# Mutating a nanobody against an HxlR-family regulator

The target is an HxlR-family DNA-binding transcriptional regulator from Actinomycetes.

Target sequence (possibly a single domain): MTRQALERLAAKWRVLLIYSLLAGPRRPAELRRRVPGITQKMLTETLRGMEADGLVERRVLKQAAPQHVEYELTALGLTLEEPLAAICKWASVNH

Starting nanobody, numbered sequentially rather than by an antibody scheme: QVQLQESGGGLVQAGGSLRLSCAASGNTSSIYRMGWYRQAPGKEREFVAAISRYGITDYADSVKGRFTISRDNAKNTVYLQMNSLKPEDTAVYYCASNSREYWGQGTQVTVSS

Backbone model:
């Protein structure tokens, strides 16, 4: 549904996190640095929602403590690159 | 639907260079990102570098400044130029499309001291 897709995309933190993941996987600390103003709670909640929607995958890269965790866009998540690029281009021309 | 074929691996001395290639075939219009991952014995497969269809690149911290990913759109091929190689770069290097959706069979890179 177009309205539901727009509501999912319009969530402030989701857009910024998708954009931060377009080029490759990121650790949570790196995502937090790339998205100024996001709290750890907002980051965790947003990533959980994106994972539930099939947009990202969470991977544990080391079994030993401390765990080495990263997030990466799925193939479905990567399909959002084109819509987001169009929005960002529009924003840059108009402010 | 996508087939990936790596080439260019081999044995090289520390400080040396290698260039890996990955050619994609099949439904290549569905590829949004191509990249390289590597797996050393006893370790998990880790991200190395990727390039989007729009030319946006990313690198793992451990290879920044030493490795360069590029693509030839006409040939549906990506390249990984690996300079200043270290023994810790020794691994099987896998080409992948759309993050981890499709994989090549891998090419061995061995860096001797």
């Amino acid at each position: 549904m177009t309205r539901q897709a727009l509501e999912r995309l319009a969530a402030k933190w989701r857009v910024l996190l998708i954009y931060s993941l377009l080029a490759g996987p990121r650790r949570p600390a790196e995502l937090r640095r790339r998205v100024p103003g996001i709290t750890q709670k907002m980051l965790t909640e947003t990533l959980r929602g994106m994972e539930a929607d099939g947009l990202v995958e969470r991977r544990v890269l080391k079994q030993a403590a401390p765990q080495h965790v990263e997030y990466e866009l799925t193939a479905l998540g990567l399909t959002l690159e084109e819509p987001l690029a169009a929005i960002c281009k529009w924003a840059s021309v108009n402010h | 639907q996508v087939q990936l074929q790596e080439s260019g691996g081999g044995l090289v001395q520390a400080g040396g260079s290698l260039r890996l290639s990955c050619a994609a075939s099949g439904n290549t219009s569905s590829i949004y990102r191509m990249g390289w991952y590597r797996q050393a014995p006893g370790k998990e497969r880790e991200f190395v570098a990727a390039i989007s269809r729009y030319g946006i690149t990313d690198y793992a911290d451990s290879v920044k400044g030493r490795f360069t990913i590029s693509r030839d759109n006409a040939k549906n091929t990506v390249y990984l130029q690996m300079n200043s190689l270290k023994p810790e770069d020794t691994a099987v290097y896998y080409c992948a499309s759309n993050s981890r959706e499709y994989w090549g069979q891998g090419t061995q890179v061995t860096v001797s001291s």

All structures and binding effects here come from computational prediction, not laboratory testing.

## 1. I56M+T57I

Relative to the starting nanobody, I56M+T57I is predicted to favor complex formation. In CDR2, I56 only grazes target A23 and E81, whereas the longer, flexible methionine rests against target L22 and A23. Position 57 stays marginal. Better hydrophobic contact is a plausible cause, though neither mutation is tested alone. This variant becomes the parent, the design that subsequent mutations build on.

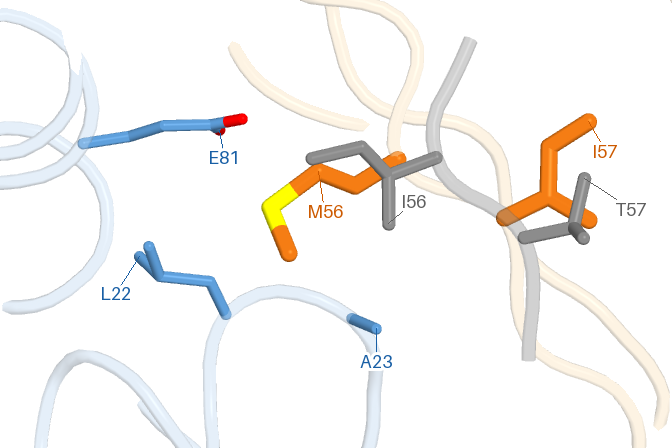
I56M+T57I near target L22, A23 and E81, with old side chains gray, new ones orange and target residues blue. Here and below, any dashes link polar atoms that lie close in one sampled model; the text goes by what most predictions agree on, which may be fewer bonds.

## 2. S52E

Predicted binding after S52E is sharply reduced. The CDR2 serine hydrogen-bonds to target E81, and with glutamate the model finds no reliable placement for the nanobody. A longer, negative side chain beside another carboxylate probably causes repulsion or crowding. S52 stays.

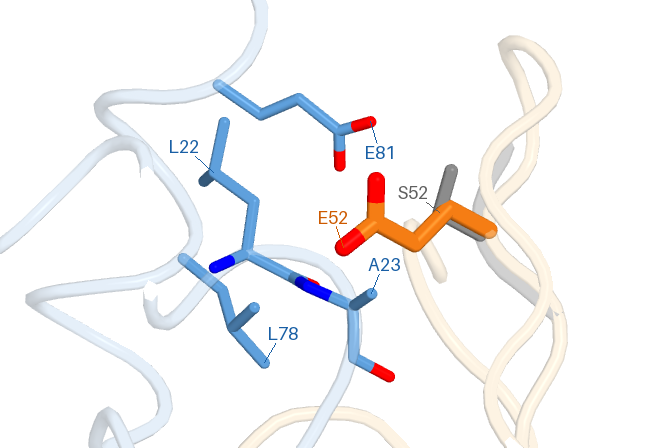
S52E laid onto the parent's pose, near target L22, A23, L78 and E81.

## 3. M56L

M56L versus the parent is a tie in predicted binding. Leucine covers target L22 and A23 as methionine does, suggesting that either aliphatic side chain suits this patch. The parent keeps M56.

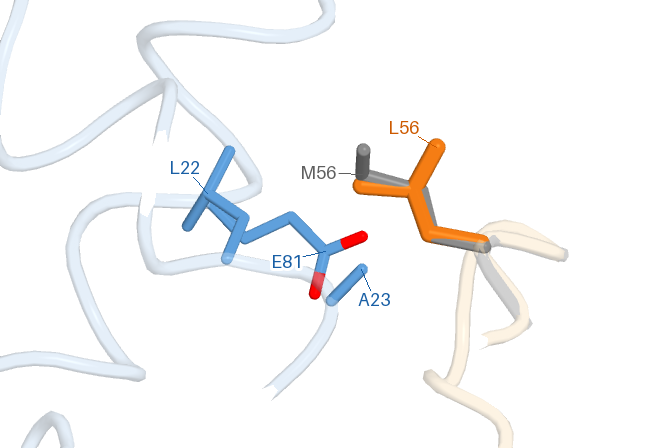
M56L beside target L22, A23 and E81.

## 4. D58E

D58E seems to leave modelled complex formation unaffected. Both acids at this CDR2 position touch target A23 and form a salt bridge with target R26. Glutamate also reaches G24 but approaches the target's negative E30, so gain and cost may cancel. D58 stays.

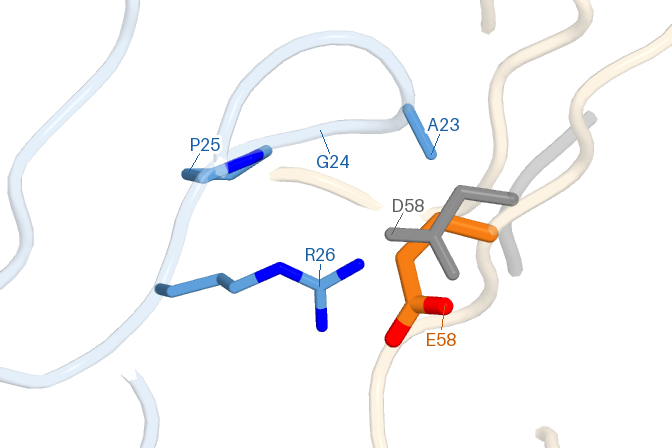
D58E by target A23, G24, P25 and R26.

## 5. R100F

Expected binding drops steeply after R100F. In CDR3, R100 forms a salt bridge with target E72 and lies against target R59, despite their matching charges. Phenylalanine yields no dependable complex, which suggests that the salt bridge outweighs the repulsion. R100 is retained.

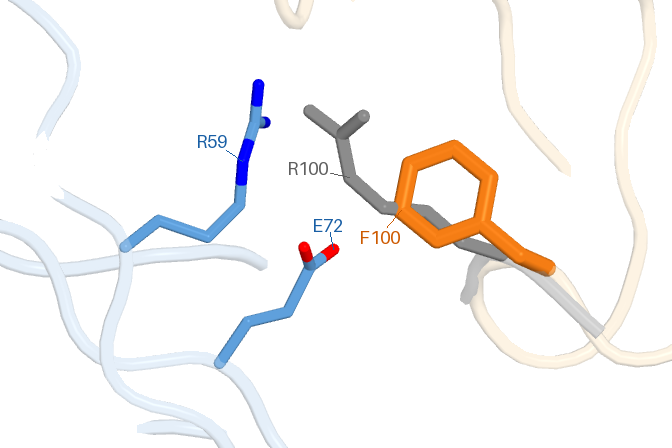
R100F near target R59 and E72.

## 6. M56Y

Between M56Y and the parent, the predicted advantage goes to the parent. Tyrosine keeps contact with target L22 but loses A23, although nanobody R33 picks that residue up. A rigid ring may fit here less well than methionine or leucine. M56 stays.

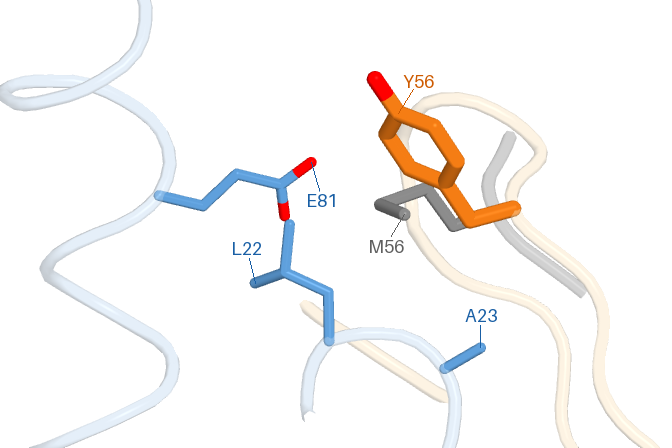
M56Y beside target L22, A23 and E81.

## 7. Y32R

Y32R is predicted to form the complex about as well as the parent. Arginine preserves this CDR1 position's packing against target L78 and T79 and adds a salt bridge to E82. Losses elsewhere, including the hydrogen bond from nanobody S52 to target E81, may offset that gain. Y32 is kept.

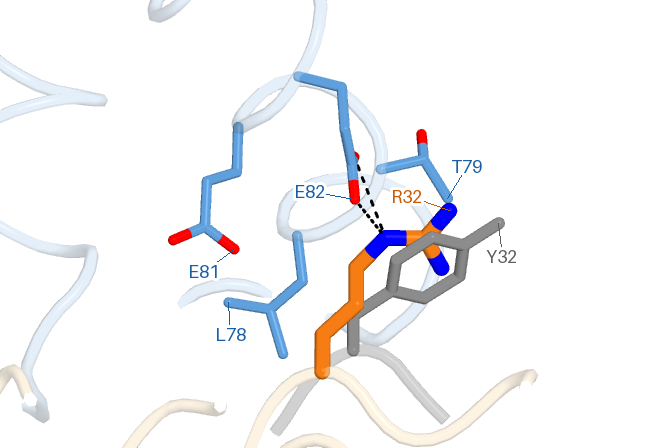
Y32R with target L78, T79, E81 and E82.

## 8. S52N+Y54E

Computed binding after S52N+Y54E is greatly reduced. In the parent's CDR2, S52 hydrogen-bonds to target E81, while Y54 lies against E81 and E82 and hydrogen-bonds to the latter. The variant has no trustworthy bound model. Another acid beside those glutamates is an obvious suspect, but asparagine could also be responsible. Neither mutation is kept.

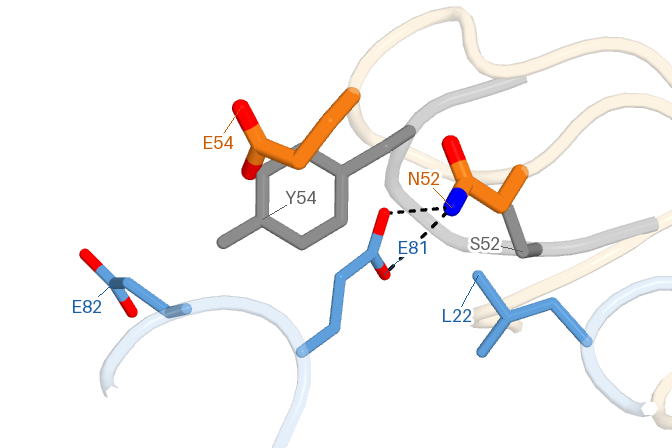
S52N+Y54E near target L22, E81 and E82.

## 9. R33F

Against R33F, the parent has a large predicted advantage. R33 in CDR1 hydrogen-bonds to the backbone of target L22 and A23, pairs with E72 and touches L78. Phenylalanine can supply neither those hydrogen bonds nor the charge, which probably explains why no convincing complex emerges. R33 stays.

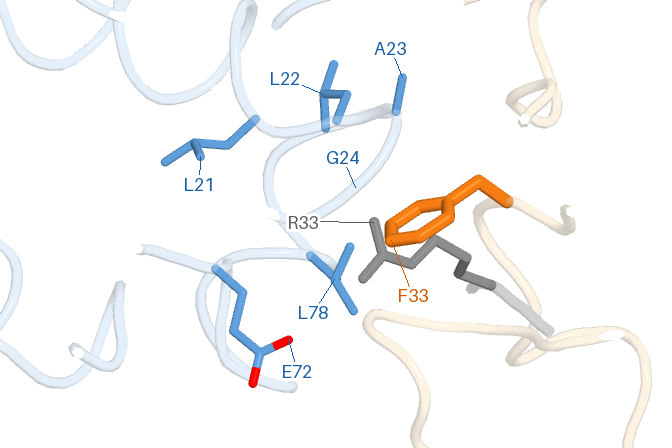
R33F among target L21, L22, A23, G24, E72 and L78.

## 10. Y54L

Relative to the parent, Y54L is predicted to favor binding. Leucine gives up the hydrogen bond to target E82 but still packs against E81 and E82. Farther away, nanobody framework residue E44 gains contact with target L61 and a hydrogen bond to the Q63 backbone. The local contacts do not explain the improvement, though a small shift of the whole nanobody might. Y54L joins the parent.

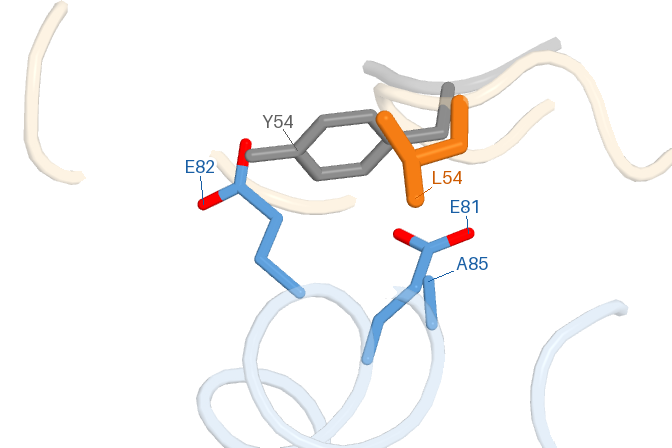
Y54L by target E81, E82 and A85.

## 11. S99A

Predicted binding after S99A is essentially unchanged. Alanine at this CDR3 position still touches target E72 but loses serine's hydrogen bond to the target L73 backbone. That bond appears dispensable. The parent keeps S99.

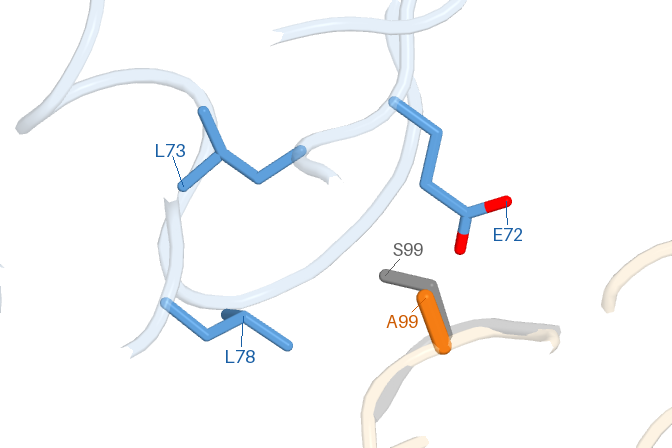
S99A near target E72, L73 and L78.

## 12. Y32T+S99T

Y32T+S99T versus the parent goes heavily to the parent in the prediction. T32 only brushes target L78, where tyrosine covers L78 and T79. T99 loses the hydrogen bond to target L73 and makes only glancing contacts, and nanobody framework residues Y37 and E44 lose hydrogen bonds too. Either shortening 32 or branching 99 could be responsible, and both mutations are dropped.

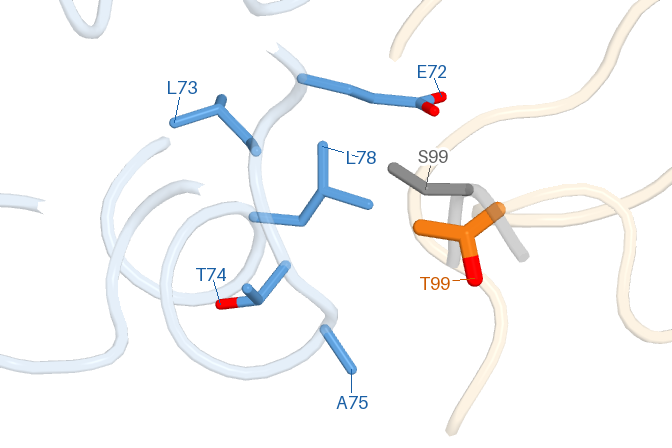
S99T beside target E72, L73, T74, A75 and L78.

## 13. Y32N+R100Y

Y32N+R100Y is predicted to strongly disfavor complex formation. N32 still contacts target L78 and T79, while Y100 rests on target R59 and E72 without arginine's salt bridge. Losing that charge fits the R100F result, although Y32N may contribute. The parent is unchanged.

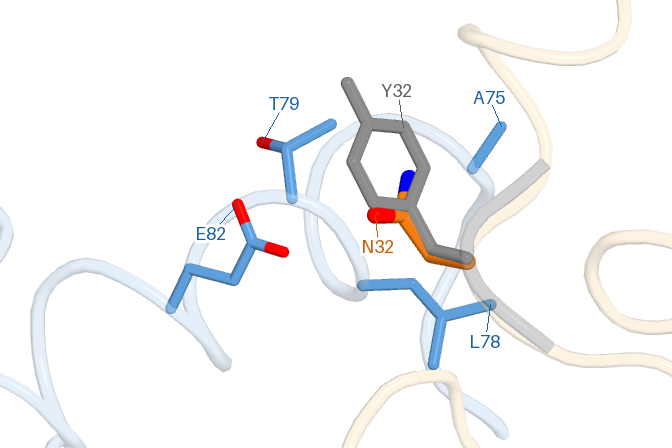
Y32N near target A75, L78, T79 and E82.

## 14. S52T

Modelled binding after S52T is improved. Threonine keeps the hydrogen bond to target E81 and adds packing against L22, A23 and E81, while the nanobody's L54 backbone gains a hydrogen bond to E81. The extra methyl group seems to fill a small gap without sacrificing the hydroxyl. S52T is carried forward.

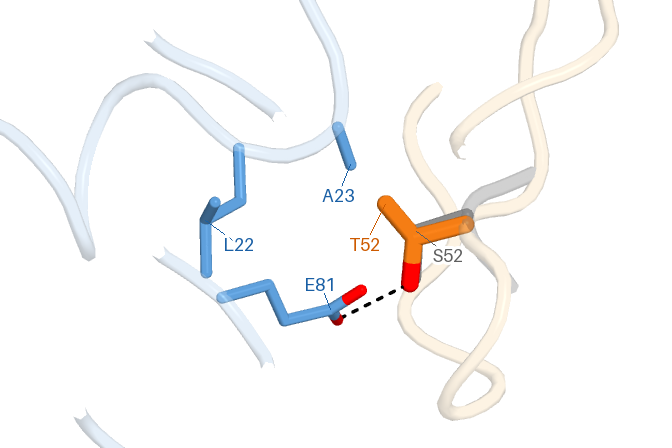
S52T with target L22, A23 and E81.

## 15. N98T

Compared with N98T, the parent is well ahead in predicted binding. Both side chains at this CDR3 position touch target A75, so the local contacts offer no explanation. Nanobody Y37, G42 and E44 lose hydrogen bonds to target E72, Q63 and K62, respectively, perhaps because branching at 98 alters how the nanobody sits. N98 stays.

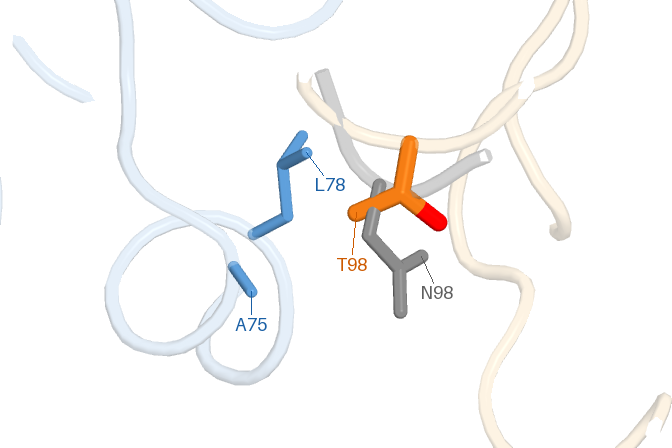
N98T beside target A75 and L78.

## 16. R33E

R33E is expected to strongly disfavor the complex. Arginine's salt bridge to target E72 and hydrogen bond to the L22 backbone give way to a negative side chain, and no reliable bound arrangement is found. Repulsion from E72 probably compounds the loss. R33 is retained.

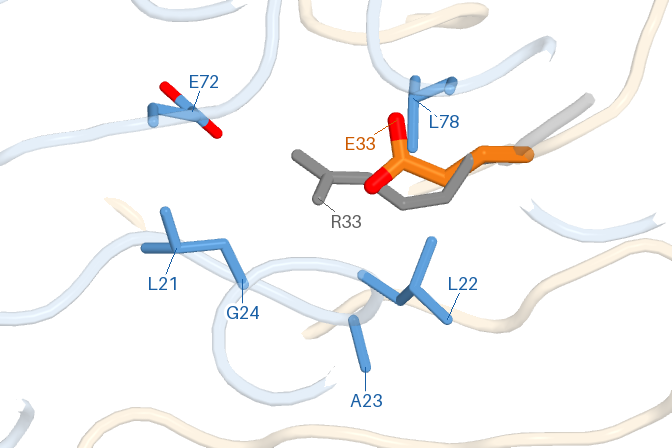
R33E laid onto the parent's pose, among target L21, L22, A23, G24, E72 and L78.

## 17. R33L

Predicted binding after R33L is much weaker. Leucine preserves the packing against target A23 and L78 but loses the salt bridge and backbone hydrogen bond, and several nanobody framework contacts disappear. Together with R33F and R33E, this suggests that the position needs arginine's positive, hydrogen-bonding tip. R33 stays.

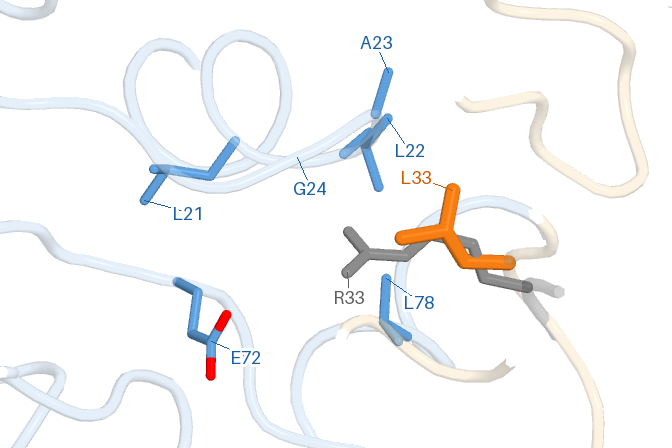
R33L among target L21, L22, A23, G24, E72 and L78.

## 18. A50Y

A50Y versus the parent gives the parent a wide predicted lead. The CDR2 alanine scarcely reaches target A23, while tyrosine presses against A23, G24 and P25. However, nanobody Y37, G42 and E44 lose contacts with target E72, Q63 and L61, so the ring may wedge the partners apart. A50 is kept.

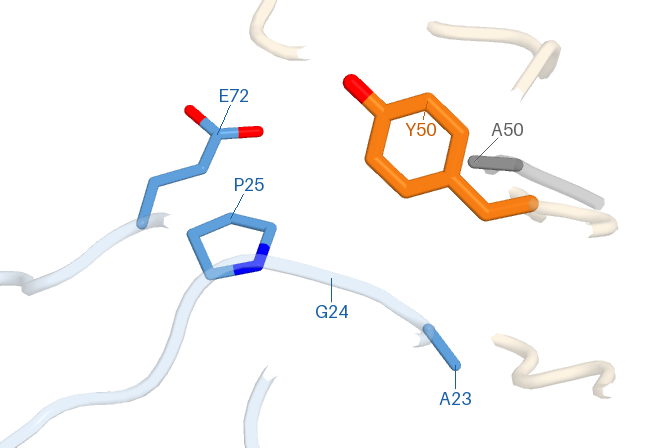
A50Y near target A23, G24, P25 and E72.

## The resulting design and what the target wants

The best design carries S52T+Y54L+I56M+T57I, all in CDR2. It is predicted to bind far better than the starting nanobody, and its interface is modelled with confidence.

Final sequence: QVQLQESGGGLVQAGGSLRLSCAASGNTSSIYRMGWYRQAPGKEREFVAAITRLGMIDYADSVKGRFTISRDNAKNTVYLQMNSLKPEDTAVYYCASNSREYWGQGTQVTVSS

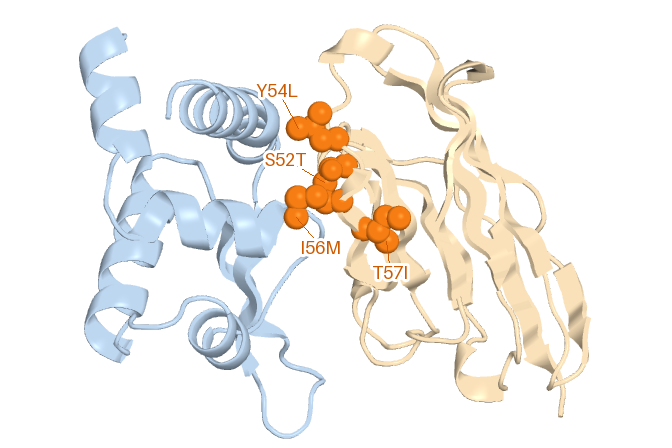
The final complex, with the target pale blue, the nanobody pale orange and side chains that differ from the start shown as orange spheres.

The predictions favor keeping arginine at nanobody positions 33 and 100, both paired with target E72. R33 also anchors to the target's L22 backbone. Every variant replacing either arginine fares much worse.

In CDR2, they favor modest side chains that fit closely: threonine at 52 to hydrogen-bond with target E81, leucine at 54 against E81 and E82, and methionine or leucine at 56 against L22. Either acid works at 58 opposite target R26. Position 32 accepts tyrosine or arginine over target L78 and T79, position 98 prefers asparagine to threonine, and 99 accepts serine or alanine.

The models argue against acids facing target E72 or E81 and against tyrosine at 50 or 56. They also favor preserving the framework contacts from Y37 to target E72 and from G42 and E44 to target L61–Q63, since losses there accompany several large predicted drops, even when the mutated residue itself gains contacts.